A nanobody against merozoite surface protein 1

The target is merozoite surface protein 1, from Streptococcus.

Target sequence: MSKASQQAAIRSQISAAQSKKEEYFKKAREVKKIYEELRTIKGEFVKQKNSLESNKNEHDDSWTGNLHSTKFVTPAEDLIENFDASIKAMNENIDKLLNKINEYENKAMEQDGVIGQLGILLNNISGWIEGLVN

Starting nanobody, numbered sequentially along its chain, as is the target: QVQLVESGGGLVQPRGSLRLSCAASGFTLSKLSMSWYRQAPGKEREMVSTISKDGDKTNYSDSVKGRFTISRDNAKNTVYLHMNSLKPEDTAVYYCNAGFIGLLPWGQGTQVTVSS

Predicted complex (target, then binder):
């Protein structure tokens, strides 16, 4: 196999590895869109929980007695617990999505090892050509 | 609330050195690789360096190889960029983010200016 044919084969392998790297980054970006949507939804739930806590505390501070506590505070506490459970579940799902993104990114970066080794081979073959010309 | 705060920038003479810090709150950095980016006026934001979650693998752009060193301290939830042999071309706002594609809301960045 000529040096020119070896160089062409190596360049083709580098191109294939670069394409595989970009395929994995594309998959990571697709999962990122889902993650960003979930992060936004969680932020809305946190805002709603905080508003509910503020209203509960306002009613706790009012001069209203036991009837207020039964009608307003206990149902609010139950709803806050439901928000907390939902936020916890969202956090667990966010962690899973981030782990999946990391997995795809790691697979993409593994291709840099392949590209690096092929680049060393290409430089060595190029040095033969430069030596012949010099 | 997830927040990244970059710091340590400033005005420095050519061949000078700076250490940038990136502190995170509301997120545990140890789960993902971290990257430094920079954006010069009129240019797109570009990746400068990346460090794996465990700190055992690093990558650098060709323009900074041999001059910049990325590190992390997962106990402090912080990533660093040590910049040596600074050049006017390194003048930019520097940002950190998680992963290779930017997974967290961007911080304000920290300005690095290398005078002529």
């Amino acid at each position: 196999m000529s040096k020119a044919s070896q160089q062409a084969a190596i360049r083709s392998q580098i191109s294939a590895a670069q394409s595989k790297k970009e395929e994995y980054f594309k998959k990571a970006r697709e999962v990122k869109k889902i993650y960003e949507e979930l992060r936004t939804i969680k932020g809305e739930f946190v805002k709603q929980k905080n508003s509910l806590e503020s209203n509960k505390n306002e009613h706790d501070d009012s001069w209203t007695g036991n009837l207020h506590s039964t009608k307003f505070v206990t149902p609010a506490e139950d709803l806050i617990e439901n928000f907390d459970a939902s936020i916890k579940a969202m956090n667990e799902n966010i962690d899973k999505l981030l782990n999946k993104i990391n997995e795809y990114e790691n697979k993409a970066m593994e291709q840099d090892g392949v590209i690096g080794q092929l680049g060393i081979l290409l430089n060595n073959i190029s040095g033969w050509i430069e030596g012949l010309v010099n | 609330q997830v927040q990244l705060v970059e710091s340590g920038g400033g005005l420095v003479q050519p061949r000078g050195s700076l250490r940038l810090s990136c502190a995170a709150s509301g997120f545990t950095l140890s789960k993902l690789s971290m990257s430094w980016y920079r954006q010069a006026p009129g240019k797109e934001r570009e990746m400068v360096s990346t460090i794996s979650k465990d700190g055992d693998k690093t990558n650098y752009s060709d323009s900074v190889k041999g001059r910049f060193t990325i590190s992390r301290d997962n106990a402090k939830n912080t990533v660093y960029l040590h910049m040596n042999s600074l050049k006017p071309e390194d003048t930019a706002v520097y940002y950190c983010n998680a992963g290779f594609i930017g997974l967290l809301p961007w911080g304000q960045g920290t300005q690095v200016t290398v005078s002529s």

All structures and binding outcomes here are computational predictions, and none comes from an assay.

The binder with S52N+I101V is predicted to underperform the starting design, which serves as the template. Binder S52, in CDR2, has no steady contact. Binder I101, in CDR3, packs against target F25, A28, R29 and K32 and makes a backbone hydrogen bond with K32. The variant has no reliable pose. Valine, one carbon shorter, may fill this site less well, though S52N could also contribute.

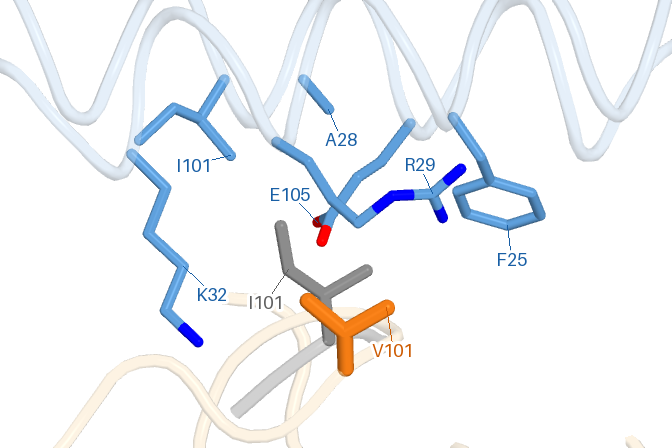
I101V laid onto the template's pose near target F25, A28, R29 and K32, with the old side chain gray, the new one orange and the target's residues blue. Throughout, dashed lines are the polar contacts of just the one model drawn; the discussion ignores those that don't recur across predictions.

Taken alone, G102Y is expected to make the nanobody bind less tightly than the template. This CDR3 glycine forms a backbone hydrogen bond with target K32, and with tyrosine in its place no dependable complex emerges. Glycine allows backbone angles that other residues resist, and the loop may need them here.

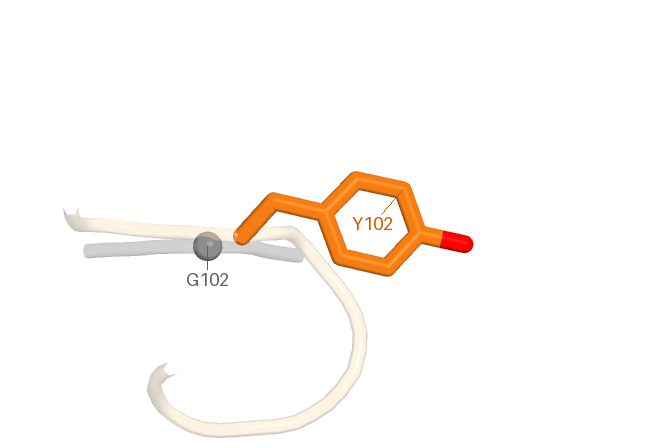
G102Y, with no target residue close enough to be drawn.

F100L, in CDR3, strengthens predicted binding. Leucine keeps all the phenylalanine's contacts, packing against target F25, E105 and M109 and making a backbone hydrogen bond with E105. The contacts therefore do not explain the gain, although a smaller, more flexible nonpolar group may settle more easily against the helices. This variant becomes the template.

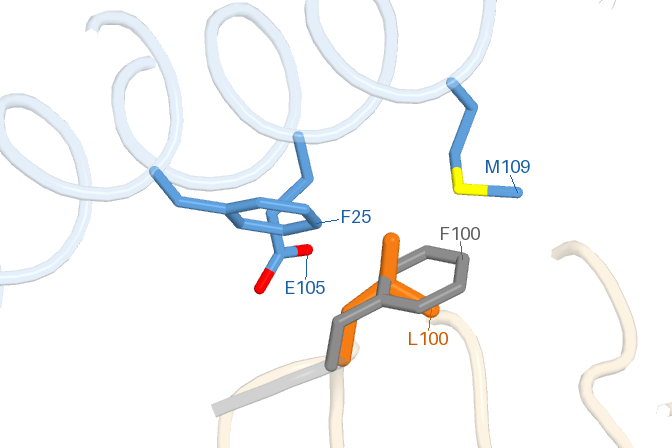
F100L beside target F25, E105 and M109.

With L100F+L103N, the computed affinity falls sharply. The first mutation undoes the preceding gain. The second replaces a CDR3 leucine that lies against target K32 and I101 and makes backbone hydrogen bonds with target Y35 and R39. The variant cannot be placed with confidence. Since the starting design docks with F100, suspicion falls on asparagine, whose polar amide is a poor substitute in nonpolar packing.

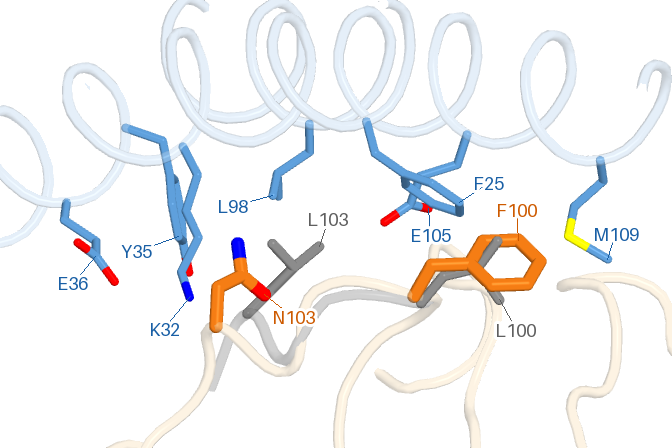
L100F+L103N laid onto the template's pose, near target F25, K32, Y35, E105 and M109.

The P105T variant is predicted to lose affinity. In the template this CDR3 proline only grazes target R39, and threonine does the same, so the contacts offer no explanation. Proline's ring restrains the backbone and may help hold the loop in shape.

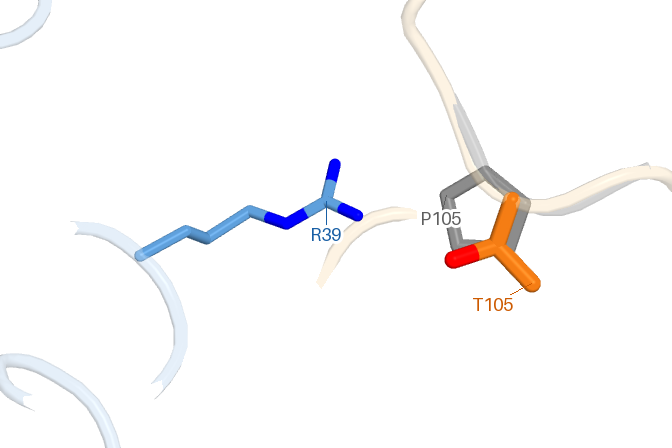
P105T beside target R39.

The binder with G102R is modelled to underperform the template by a wide margin. The glycine's backbone hydrogen bond with target K32 gives way to a complex too uncertain to interpret. Tyrosine and arginine differ greatly in chemistry, so their shared outcome suggests a need for glycine's flexibility or small size.

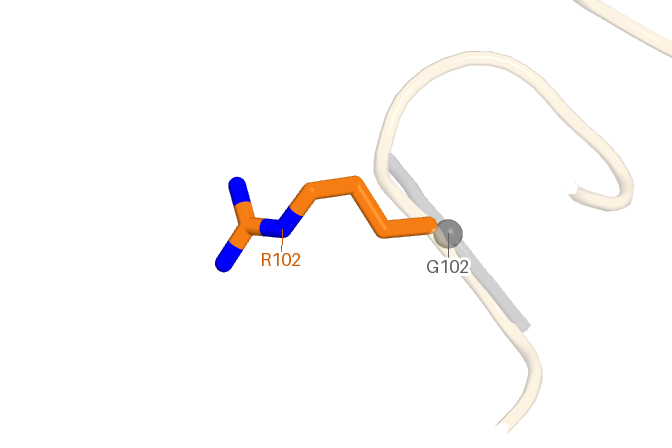
G102R laid onto the template's pose, with no target residue near enough to be drawn.

The L32I+L103I variant is expected to bind more tightly than the template. In CDR1, binder residue 32 moves its packing from target L98 to target I101 and N102. Binder residue 103 still lies against target K32 and I101, but trades its backbone hydrogen bonds with Y35 and R39 for packing on Y35. Binder K31 gains packing on target L98 and a backbone hydrogen bond with N102, and binder L104 now rests on Y35, while binder I101 loses its hydrogen bond with K32.

Isoleucine is as nonpolar as leucine but branches nearer the backbone, which may improve the fit around target I101. Neither mutation can be credited separately, and both enter the template.

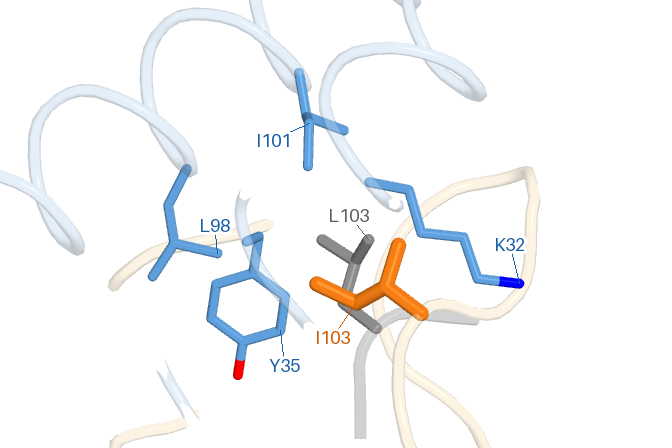
L103I among target K32, Y35, L98 and I101.

F27H+K53T weakens predicted binding. Binder F27, in CDR1, packs against target L98, whereas histidine only brushes L98 and Y35. Binder K53, in CDR2, lightly touches target N99 and N102, and threonine keeps no steady contact. Binder K31 also loses its packing on L98, and I32 its packing on N102. A smaller, more polar ring probably covers L98 less well, but the two effects cannot be separated.

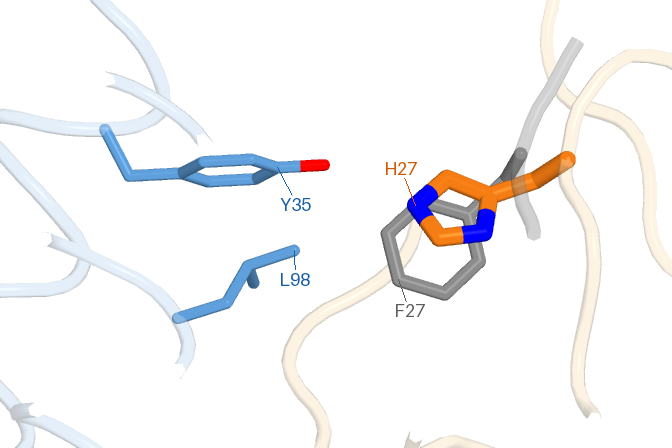
F27H near target Y35 and L98.

With G99H, the computed affinity drops steeply. This CDR3 glycine has only marginal contact with target E105. Histidine packs against E105 and M109 and makes a backbone hydrogen bond with target N102, but it does so in a different pose. The template's arrangement may have no room for the ring, and new contacts need not repay the loss of that fit.

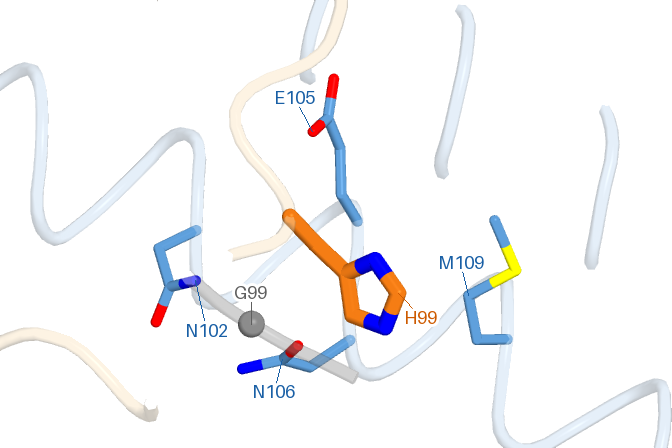
G99H, with the old binder laid onto the new pose, near target N102, E105, N106 and M109.

The K53L+L104Y variant is predicted to lose affinity. Leucine at binder position 53 retains only a faint contact with target N102. Tyrosine at 104, in CDR3, preserves the packing on target Y35 and adds a hydrogen bond to it, while binder K31 loses its packing on L98. An added hydrogen bond need not help, since its partners must first give up water. Both variants lacking K53 fare worse, but each carries a second mutation, leaving the lysine's role unsettled.

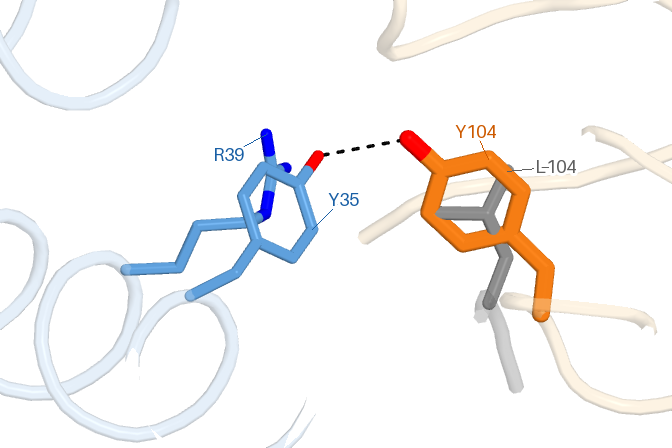
L104Y near target Y35 and R39.

The binder with S33Y is predicted to outbind the template. Serine at this CDR1 position scarcely reaches target N102 and E105. Tyrosine packs against E105 and N106 and forms a hydrogen bond with N106. A long side chain with a polar tip seems to suit this polar stretch of helix. The gain comes even though binder K31 loses its packing on L98 and its hydrogen bond with N102, and I32 its packing on N102. S33Y joins the template.

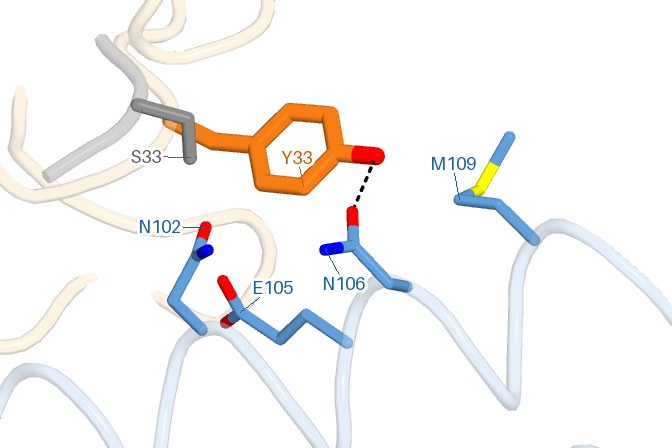
S33Y beside target N102, E105, N106 and M109.

The L100H+I101F variant is expected to bind far less tightly than the template. Binder L100 and I101 together cover target F25, A28, R29, K32, E105 and M109, and each now makes a backbone hydrogen bond with E105. With both replaced, no credible pose is found. Histidine brings polarity beside F25 and M109, and phenylalanine brings bulk beside A28, so either could be responsible.

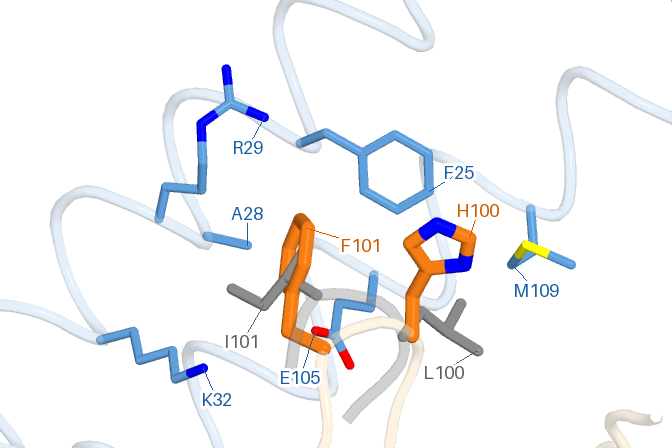
L100H+I101F near target F25, A28, R29, K32, E105 and M109.

K31G+I103F greatly weakens predicted binding. Binder K31, in CDR1, packs against target D95 and forms a salt bridge with it, whereas glycine offers only a backbone hydrogen bond with N102. Phenylalanine at 103 keeps target K32 and I101 but exchanges Y35 for L98. The pose shifts, and binder F27, I32 and Y33 lose their packing on target L98, I101 and E105, respectively. The larger ring may displace CDR1, or removing the lysine may loosen it.

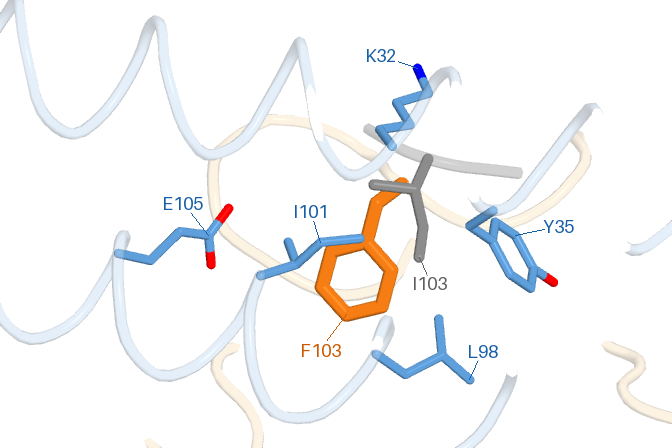
I103F among target K32, Y35, L98, I101 and E105.

With G26R+Y33R, the computed affinity stays about where it was. Binder position 26, in CDR1, goes from no steady contact to a glancing one with target R39. Arginine at 33 replaces the tyrosine's packing with a salt bridge to target E105, keeps a hydrogen bond to N106 and adds a backbone one with N102. Binder K31 and K53 gain hydrogen bonds with N102 and N99, and I32 gains packing on L98, while I103 loses it on target K32. Arginine, also long and polar at the tip, appears a workable alternative at 33, at least alongside G26R. The template is unchanged.

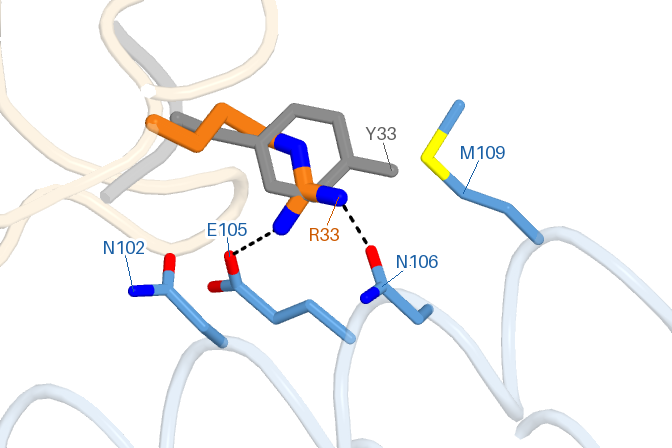
Y33R beside target N102, E105, N106 and M109.

The L100E variant is predicted to lose much of its affinity. Leucine's contacts with target F25, E105 and M109 give way to no well-defined pose. Glutamate would put a negative charge against two nonpolar side chains and next to the like-charged E105, which probably explains the loss.

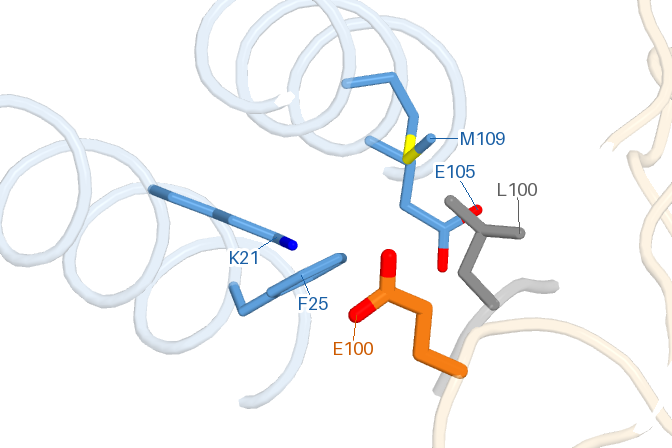
L100E laid onto the template's pose, near target K21, F25, E105 and M109.

The binder with I101Y is modelled to fall far short of the template. The isoleucine sits between target F25, A28 and the nonpolar stems of R29 and K32, and tyrosine yields no trustworthy complex. Together with the valine and phenylalanine variants, this suggests a site closely matched to isoleucine, although only tyrosine is tested by itself.

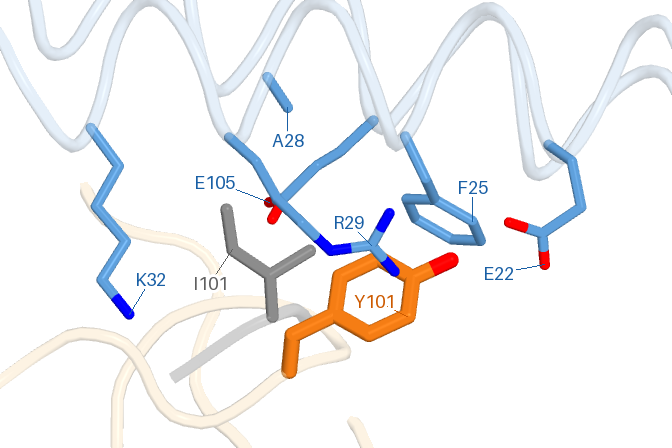
I101Y laid onto the template's pose, near target F25, A28, R29 and K32.

Taken alone, G99K is expected to make binding much weaker. Glycine lies just within reach of target E105, so lysine might seem to offer a salt bridge, yet the variant finds no convincing pose. As with histidine, the likely obstacle is a lack of room or of backbone freedom.

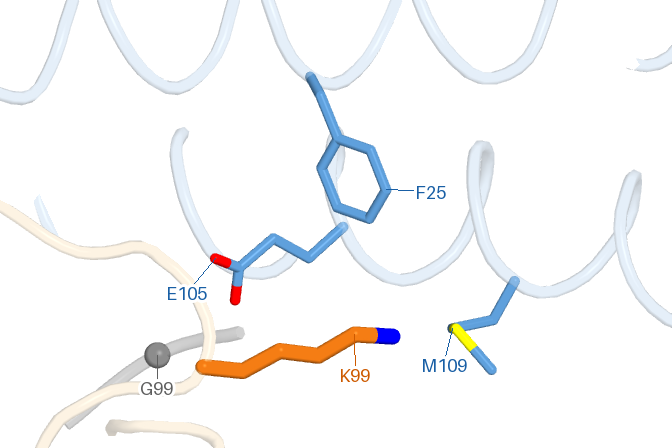
G99K laid onto the template's pose, near target F25, E105 and M109.

K31H leaves predicted binding essentially unchanged. The lysine's packing and salt bridge with target D95 disappear, and histidine packs against L98 instead. The salt bridge thus seems replaceable, perhaps because the new packing compensates. The template keeps K31.

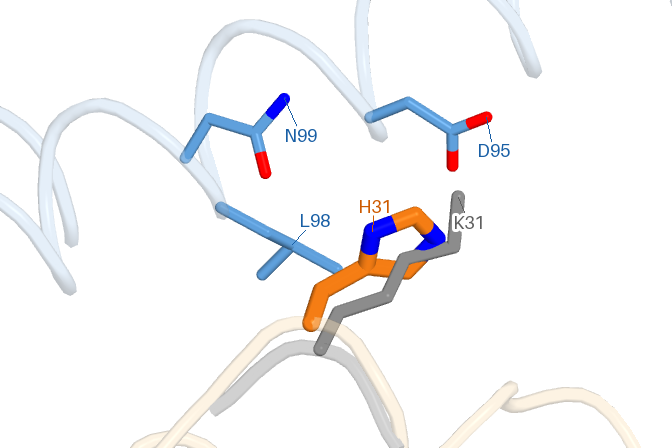
K31H near target D95, L98 and N99.

The best design overall carries L32I+S33Y+F100L+L103I. It is predicted to bind far better than the starting nanobody, with a confidently modelled interface.

Final sequence: QVQLVESGGGLVQPRGSLRLSCAASGFTLSKIYMSWYRQAPGKEREMVSTISKDGDKTNYSDSVKGRFTISRDNAKNTVYLHMNSLKPEDTAVYYCNAGLIGILPWGQGTQVTVSS

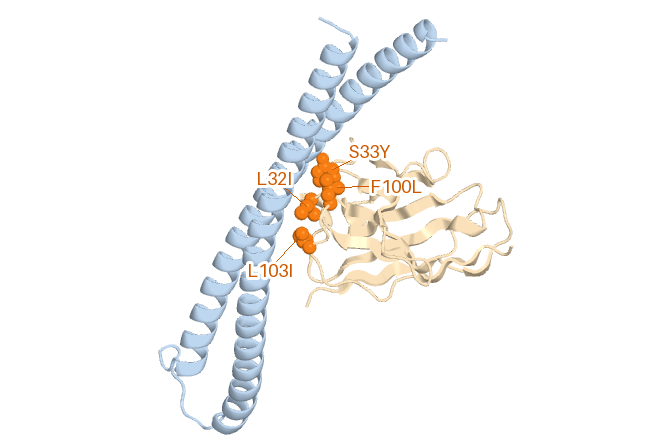
The final complex, with the target pale blue, the binder pale orange and the side chains that differ from the start as orange spheres.

The predictions favor a binder that lays medium-sized aliphatic side chains from CDR3 against the target's helices: L100 on target F25, E105 and M109, I101 on target F25, A28, R29 and K32, I103 on target K32, Y35 and I101, and L104 on target Y35. Backbone hydrogen bonds with target E105 and K32 accompany this packing, and binder G99, G102 and P105 appear to preserve the loop's fit. In CDR1, they favor nonpolar F27 and I32 against target L98 and I101, and a long, hydrogen-bonding side chain at 33, tyrosine or possibly arginine, for target E105 and N106. Binder position 31 accepts either lysine facing target D95 or histidine on L98.

The predictions disfavor large side chains at binder positions 99 and 102, a negative charge at 100 and tyrosine at 101. Less certainly, because the mutations come in pairs, they also disfavor polar residues at 27 and 103, valine or phenylalanine at 101, and aromatic rings at 103 and 104.